User: The target is a bacterial DUF427 domain-containing protein.

Target sequence: MMQRPTESVWDYPRPPRAEPTDRHITASHRGEVVFDSRGAVRVLETSHPPVYYIPRADVRAVLTATRRRTFCEFKGYASYWNLVVGGVVVPDAAWSYEDPAPGYEILRSRLAFYPGLLDECAVDGERVVPQPGDFYGGWLTADITGPFKGGPGTQGW

Starting minibinder: QKYDEDDEFDLTKYNQEDITDADFKLMAKYVRKYGGRKFLKALKKIASTGMSLKEFLKALEKLV

Predicted starting complex, target first:
Amino acid sequence: MMQRPTESVWDYPRPPRAEPTDRHITASHRGEVVFDSRGAVRVLETSHPPVYYIPRADVRAVLTATRRRTFCEFKGYASYWNLVVGGVVVPDAAWSYEDPAPGYEILRSRLAFYPGLLDECAVDGERVVPQPGDFYGGWLTADITGPFKGGPGTQGW
Amino acid sequence: QKYDEDDEFDLTKYNQEDITDADFKLMAKYVRKYGGRKFLKALKKIASTGMSLKEFLKALEKLV
């Protein structure tokens, strides 16, 4: 059995790298499968745990668009989505780059989810711990080492 | 949940007016010509001065 190599977030680049992965990326909420994918793209940026972008076709729950928009100097404009699972709404649970900036085209038609808003997210069956702080969507697993942006004393990183 | 970071800016928190498809195309054209870092710095500057996003976009039309 092969274990994933240890990765330090301080070895990740800035500007961020987006790379395809065949890792098994899953999530559930209120007993329902939200997504189940082996076609994700992970985004690696200095000081952040990886963020996984899931092909829309692999998302099994309902998404409804919101008016929220943000701008990232590297990736472009993000659109936001509510997740609806069993009639329950999780507001602004996911984001996507519908017209990604040059060099990030691979993110088109993929969504990233905040793991702290879902009951369970997993990478290759390993339960994810959400990145520290209330603001970030990074996916912590045992192979990812910090320190991480979002903890005490990390403003300005 | 999205946040003010050194590399990100919340457009909706900054501006309550609708951001149209034409507005996004103009902003994207600027970013392609001048880069995302210049655009981010400009957004943060106008937010600090109280200029509206629509006033800012009118100024961008002259540059693209």

All structures and binding outcomes here are computed predictions, not measurements.

The binder's F39, in helix 2, rests against target F71 and Y77. Does F39A sacrifice binding strength?

Model: Yes, a great deal of predicted strength is lost, and the design has no reliable bound pose. Alanine removes the ring, which probably supports the binder's fit against these two aromatic residues.

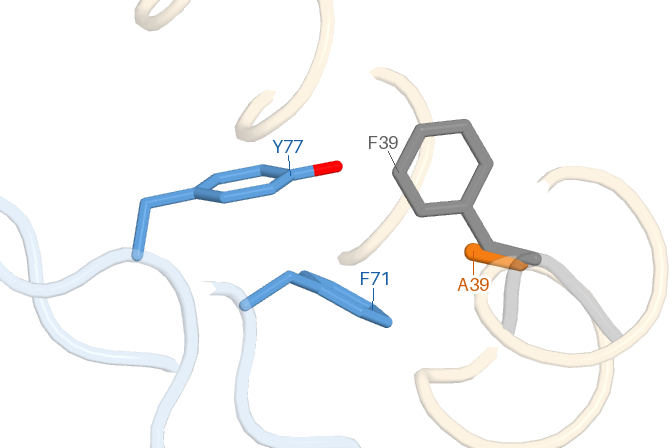
F39A beside target F71 and Y77, with the old side chain gray, the new one orange and target residues blue. The close-ups each come from a single predicted structure, whose polar contacts are dashed; a bond that most other predictions lack is treated as absent in the text.

User: Binder loop residue D7 forms a salt bridge with target R14, touches E73 and F74, and hydrogen-bonds to the E73 backbone, with its charge near acidic E45 and E73. Is D7E harmful or helpful?

Model: Harmful, according to the prediction. Glutamate keeps the salt bridge, backbone bond and F74 contact but stops packing against E73. The longer acid may fit less well while still being repelled by E45.

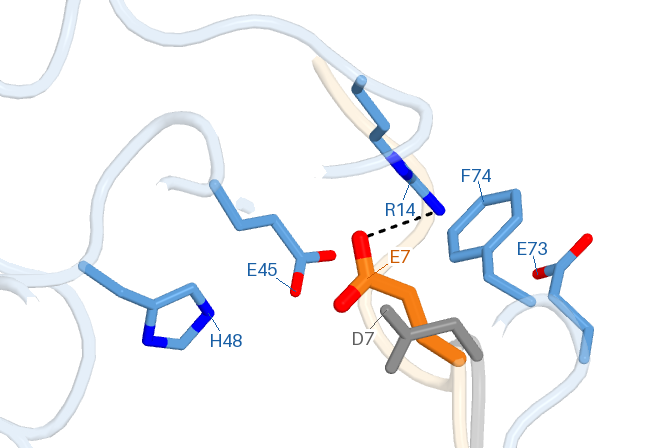
D7E among target R14, E45, E73 and F74.

User: E8, on the binder's strand, touches target C72. Could E8R give the binder a tighter hold?

Model: No, the predicted hold stays similar. Arginine trades that contact for hydrogen bonds to target Y80 and the F135 backbone, while binder D7 loses contact with target F74. Gains and losses may cancel, and the mutation is not kept.

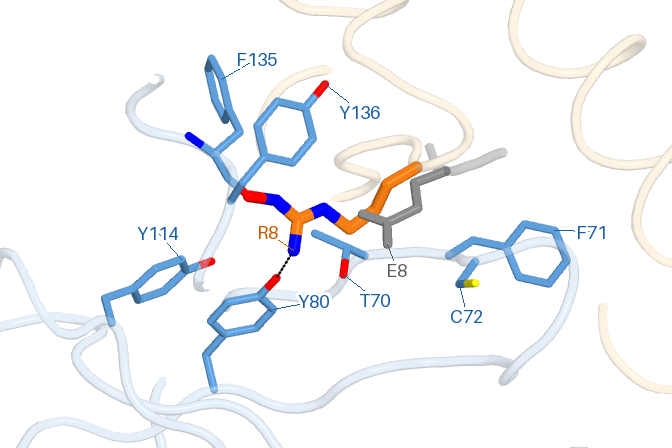
E8R with target C72, Y80 and F135.

User: Binder loop residue E5 lies against target Y136, and A28 in helix 1 grazes target Y77. Does E5F+A28S leave affinity intact?

Model: Predicted affinity actually increases, making this the best design so far. F5 nestles among target W10, R14, T46, S47 and W157, with a backbone hydrogen bond to W157. Binder Y3 and D4 also gain contacts, while S28 still only grazes Y77. Burial of the new ring is a plausible cause, though neither mutation is tested alone.

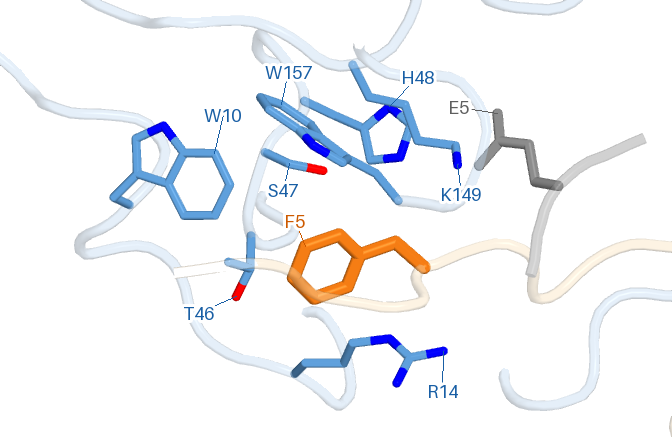
E5F near target W10, R14 and W157, with the old binder laid onto the new pose.

User: In that design, binder D7 contacts target E73 and F74, and G36 in helix 2 brushes target F71 and E73. After D7L+G36V, does the binder attach better?

Model: No, it is predicted to attach far less well, with no dependable pose. Leucine may suit the charged surroundings poorly, or valine may crowd a spot where glycine fits. The two effects cannot be separated.

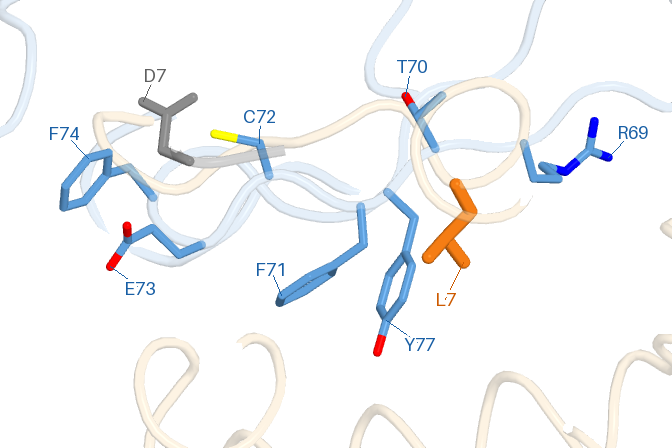
D7L near target F71, E73 and F74, with the variant laid onto the earlier design's pose.

User: T12, in the loop after the binder's strand, touches target R68 and hydrogen-bonds to the backbones of R67 and R69. Does T12D sacrifice binding strength?

Model: Yes, predicted strength falls sharply. Aspartate gains a salt bridge with R67 and keeps the main-chain bond to R69, but threonine's side-chain hydrogen bonds disappear. A well-placed hydroxyl seems to be worth more here than an extra charge pair.

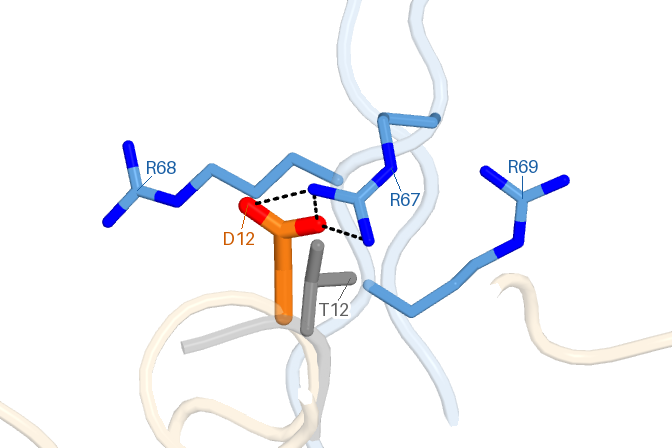
T12D beside target R67, R68 and R69.

User: Binder loop residue L11 sits against target R69, F71 and Y77, while L43 in helix 2 only skims F71. Is L11F+L43M harmful or helpful?

Model: Harmful, the prediction suggests. F11 keeps those neighbours and adds target T70, but M43 makes no lasting contact, and binder T12 loses its bond to target R67. The bulkier ring may nudge the loop out of place, although methionine could also contribute.

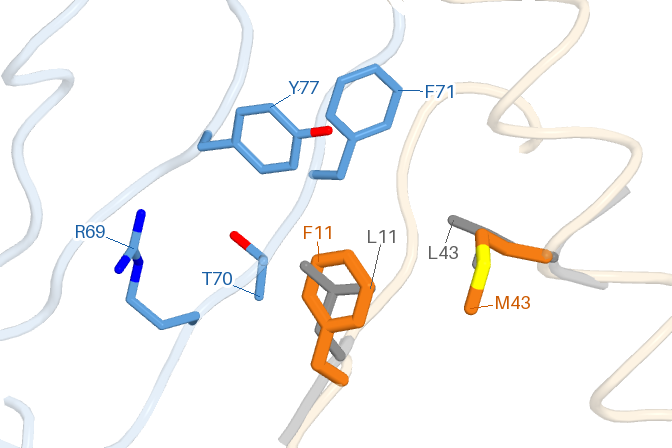
L11F+L43M with target R69, T70, F71 and Y77.

User: Binder F5 contacts target W10, R14, T46, S47 and W157, and binder S28 hardly reaches target Y77. Could F5L+S28A tighten the hold?

Model: No, the modelled hold is looser. Leucine loses T46 and S47, and its backbone bonds to target R14 and K149 instead of W157. It may fill this site less fully than a ring does, but position 28 changes too, so the cause is uncertain.

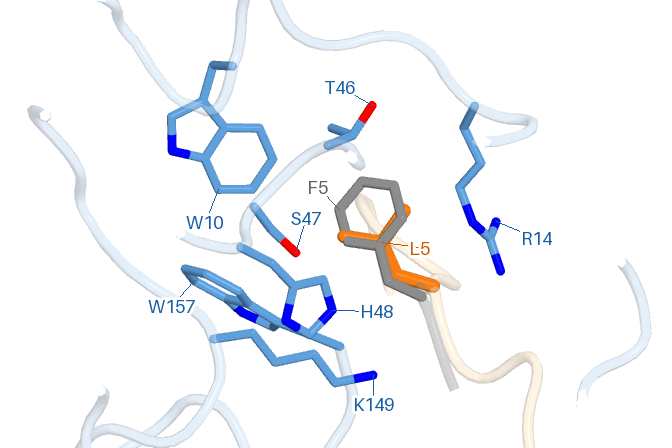
F5L among target W10, R14, T46, S47 and W157.

User: F9, on the binder's strand, pairs backbone to backbone with target F71. Does F9I leave affinity intact?

Model: No, predicted affinity drops. The backbone bond survives, so the contacts do not explain the loss. The ring might help support the binder's own fold.

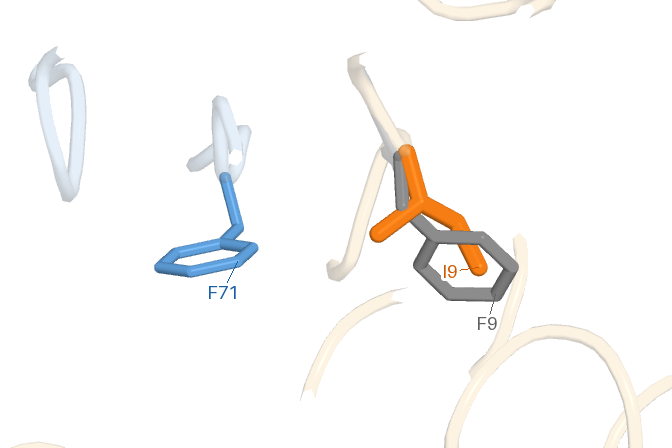
F9I beside target F71.

User: Binder D7 still touches target E73 and F74, close to the like charge of E45. After D7R, does the binder attach better?

Model: Yes, it is predicted to attach better, and D7R joins E5F+A28S in the best design so far. R7 keeps the E73 backbone bond, lies against target R14 and F74, and hydrogen-bonds to the W157 backbone. Binder D6 gains a salt bridge with target K149 and a bond to the G156 backbone, while binder F5 exchanges target W10 for F135. The new bonds and relief from E45 probably outweigh placing a positive charge near R14 and K149.

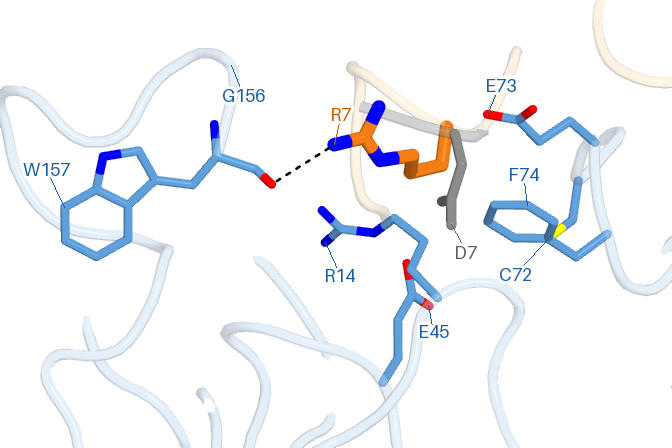
D7R among target R14, E45, E73, F74 and W157.

User: Binder loop residue D6 now engages target K149 and G156, while binder T12 grips target R67 through R69. Does D6S+T12D sacrifice binding strength?

Model: Yes, the predicted loss is large, and no convincing pose emerges. Serine cannot form the salt bridge, but T12D is already very damaging alone, so the cost of D6S is unknown.

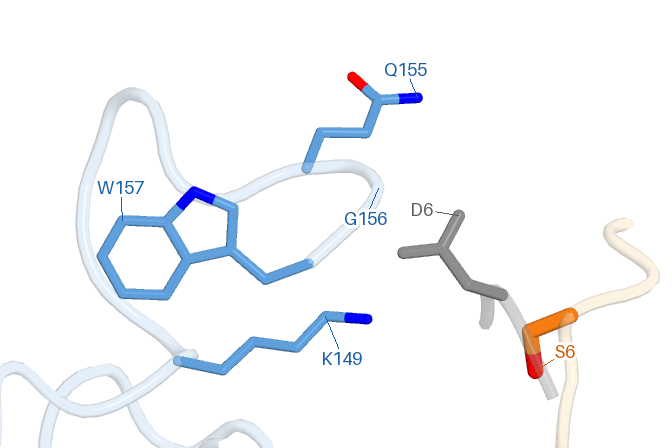
D6S near target K149 and G156, with the variant laid onto the earlier design's pose.

User: Binder T12 bonds to the backbones of target R67 and R69, and binder F39 leans on target F71. Is T12D+F39A harmful or helpful?

Model: Very harmful, by prediction. A39 still touches F71, but D12 retains only a contact with target R68 and no hydrogen bonds. Each mutation is damaging separately, and neither appears to rescue the other.

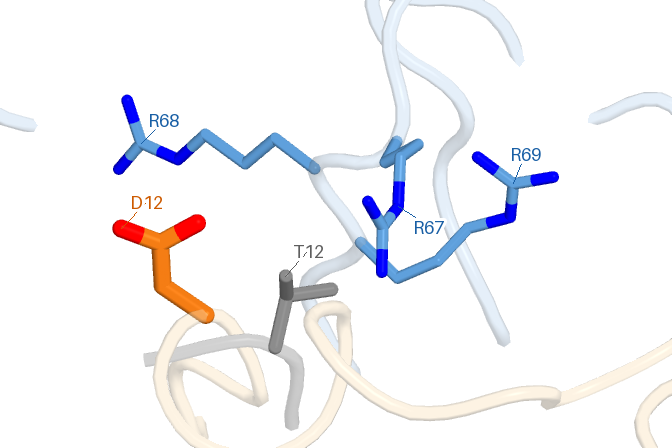
T12D with target R67, R68 and R69.

User: K2, in the binder's opening loop, touches target Y114 and L117, and its backbone bonds to Y114. Binder E8 touches target C72. Could K2P+E8T give a tighter hold?

Model: No, a looser hold is predicted. P2 has no stable target contact, while T8 keeps C72 and adds F71. Proline lacks a backbone NH and restricts the chain, which may dislodge this end of the binder, though E8T could share the blame.

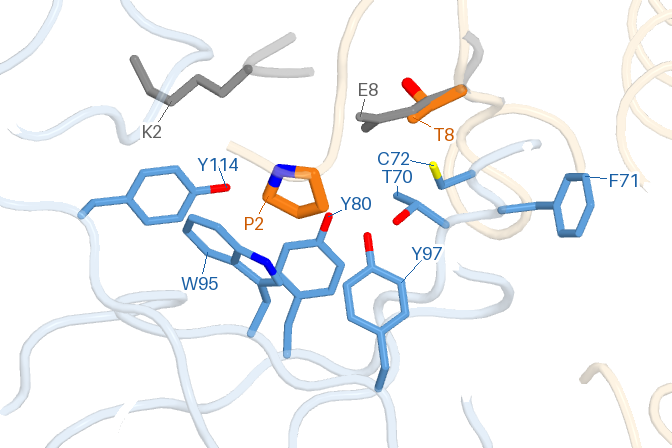
K2P+E8T with target F71, C72 and Y114, with the old binder laid onto the new pose.

User: F24, in the binder's helix 1, presses against target R69 and Y77. Does F24Y leave affinity intact?

Model: No, computed affinity drops. Tyrosine touches the same residues, so the contacts offer no explanation. Its hydroxyl may be partly buried without a bonding partner.

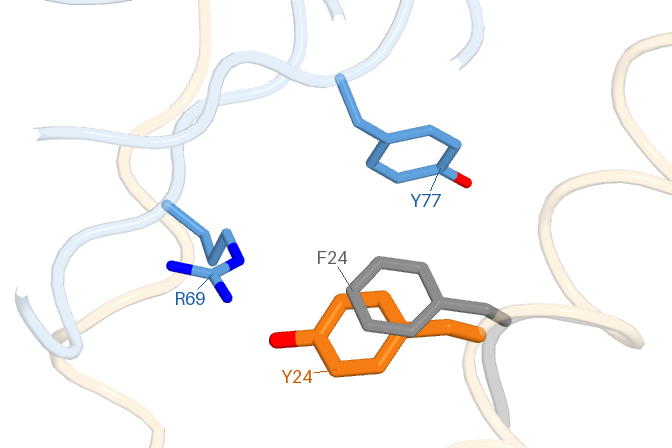
F24Y beside target R69 and Y77.

User: Binder F9 has its backbone bond to target F71. After F9M, does the binder attach better?

Model: No, it is expected to attach less well. The bond remains, and binder L11 and M27 even gain contacts. Both isoleucine and methionine fall short, which suggests that the ring's shape matters beyond being hydrophobic.

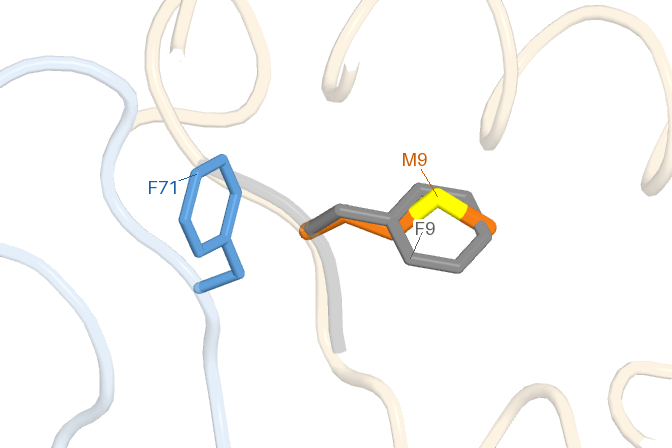
F9M beside target F71.

User: Binder R7 reaches target R14, E73, F74 and W157, and binder F24 meets target R69 and Y77. Does R7K+F24Y sacrifice binding strength?

Model: Yes, predicted strength falls steeply. Y24 keeps the same neighbours, but K7 loses R14 and the W157 bond, and binder D6 loses its bond to target G156. The pair fares worse than F24Y alone, suggesting that lysine's charge cannot replace arginine's broad hydrogen-bonding group.

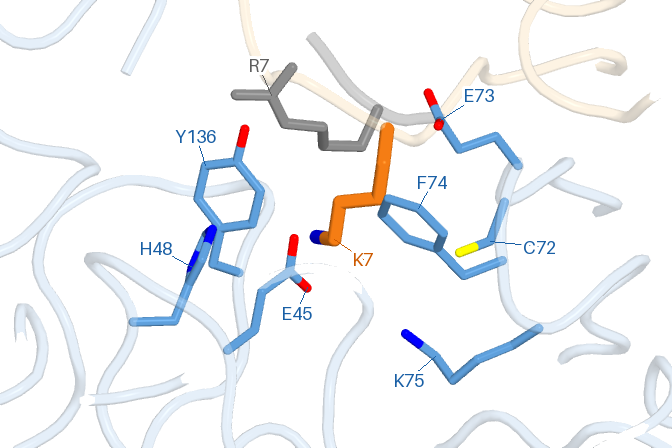
R7K near target E45, E73 and F74.

User: L40, in the binder's helix 2, rests on target E73. Is L40D harmful or helpful?

Model: Severely harmful in the prediction, which gives no trustworthy pose. Aspartate probably brings a repelling charge up to E73, and it may also destabilize the helix.

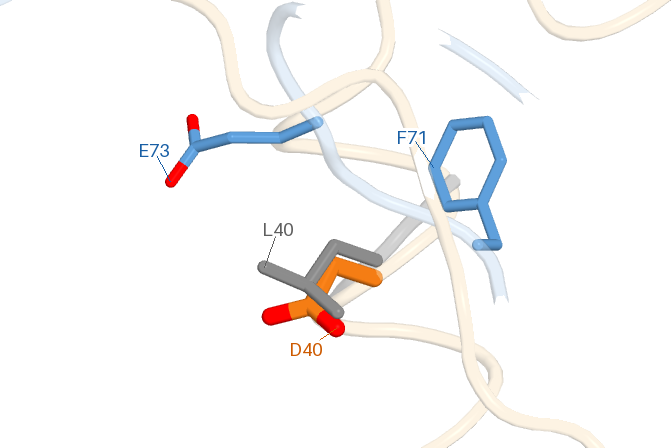
L40D near target F71 and E73, with the variant laid onto the earlier design's pose.

User: Which design is best overall?

Model: The one carrying E5F+D7R+A28S, which is predicted to bind far better than the start and has a confidently modelled interface.

Its sequence: QKYDFDREFDLTKYNQEDITDADFKLMSKYVRKYGGRKFLKALKKIASTGMSLKEFLKALEKLV

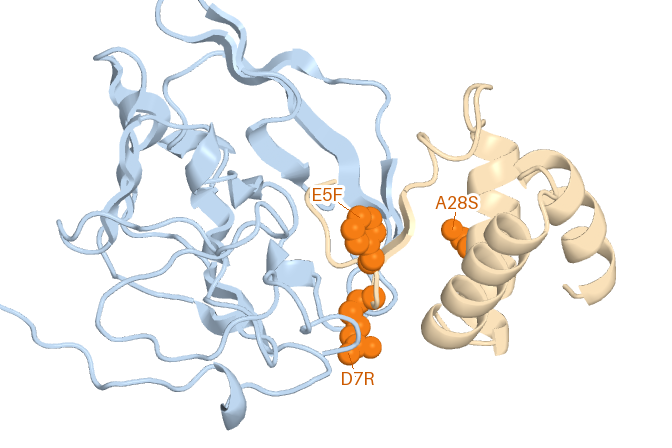
The whole final complex, with the target pale blue, the binder pale orange and the side chains of E5F+D7R+A28S as orange spheres.

User: What does this target want from a binder?

Model: The predictions favor a binder whose backbone, at positions 7, 9, 11 and 12, pairs with target E73, F71 and R69. Threonine at 12 adds side-chain bonds to the target backbone, and arginine at 7 reaches target W157. Binder D4 and D6 form salt bridges with target K149, as do binder D10 and D18 with target R68 and R67 respectively, though their individual value is untested.

They also favor hydrophobic cover over target F71 and Y77, supplied by binder L11, F24, V31, F39 and L43. Phenylalanine beats the alternatives tried at 9, 24 and 39, and probably at 5, where its effect is entangled with position 28.

The changes to avoid are aspartate at 12 or 40, loss of the ring at 9 or 39, a hydroxyl on the ring at 24, and glutamate or, probably, lysine at 7. An added contact or salt bridge does not by itself improve predicted binding.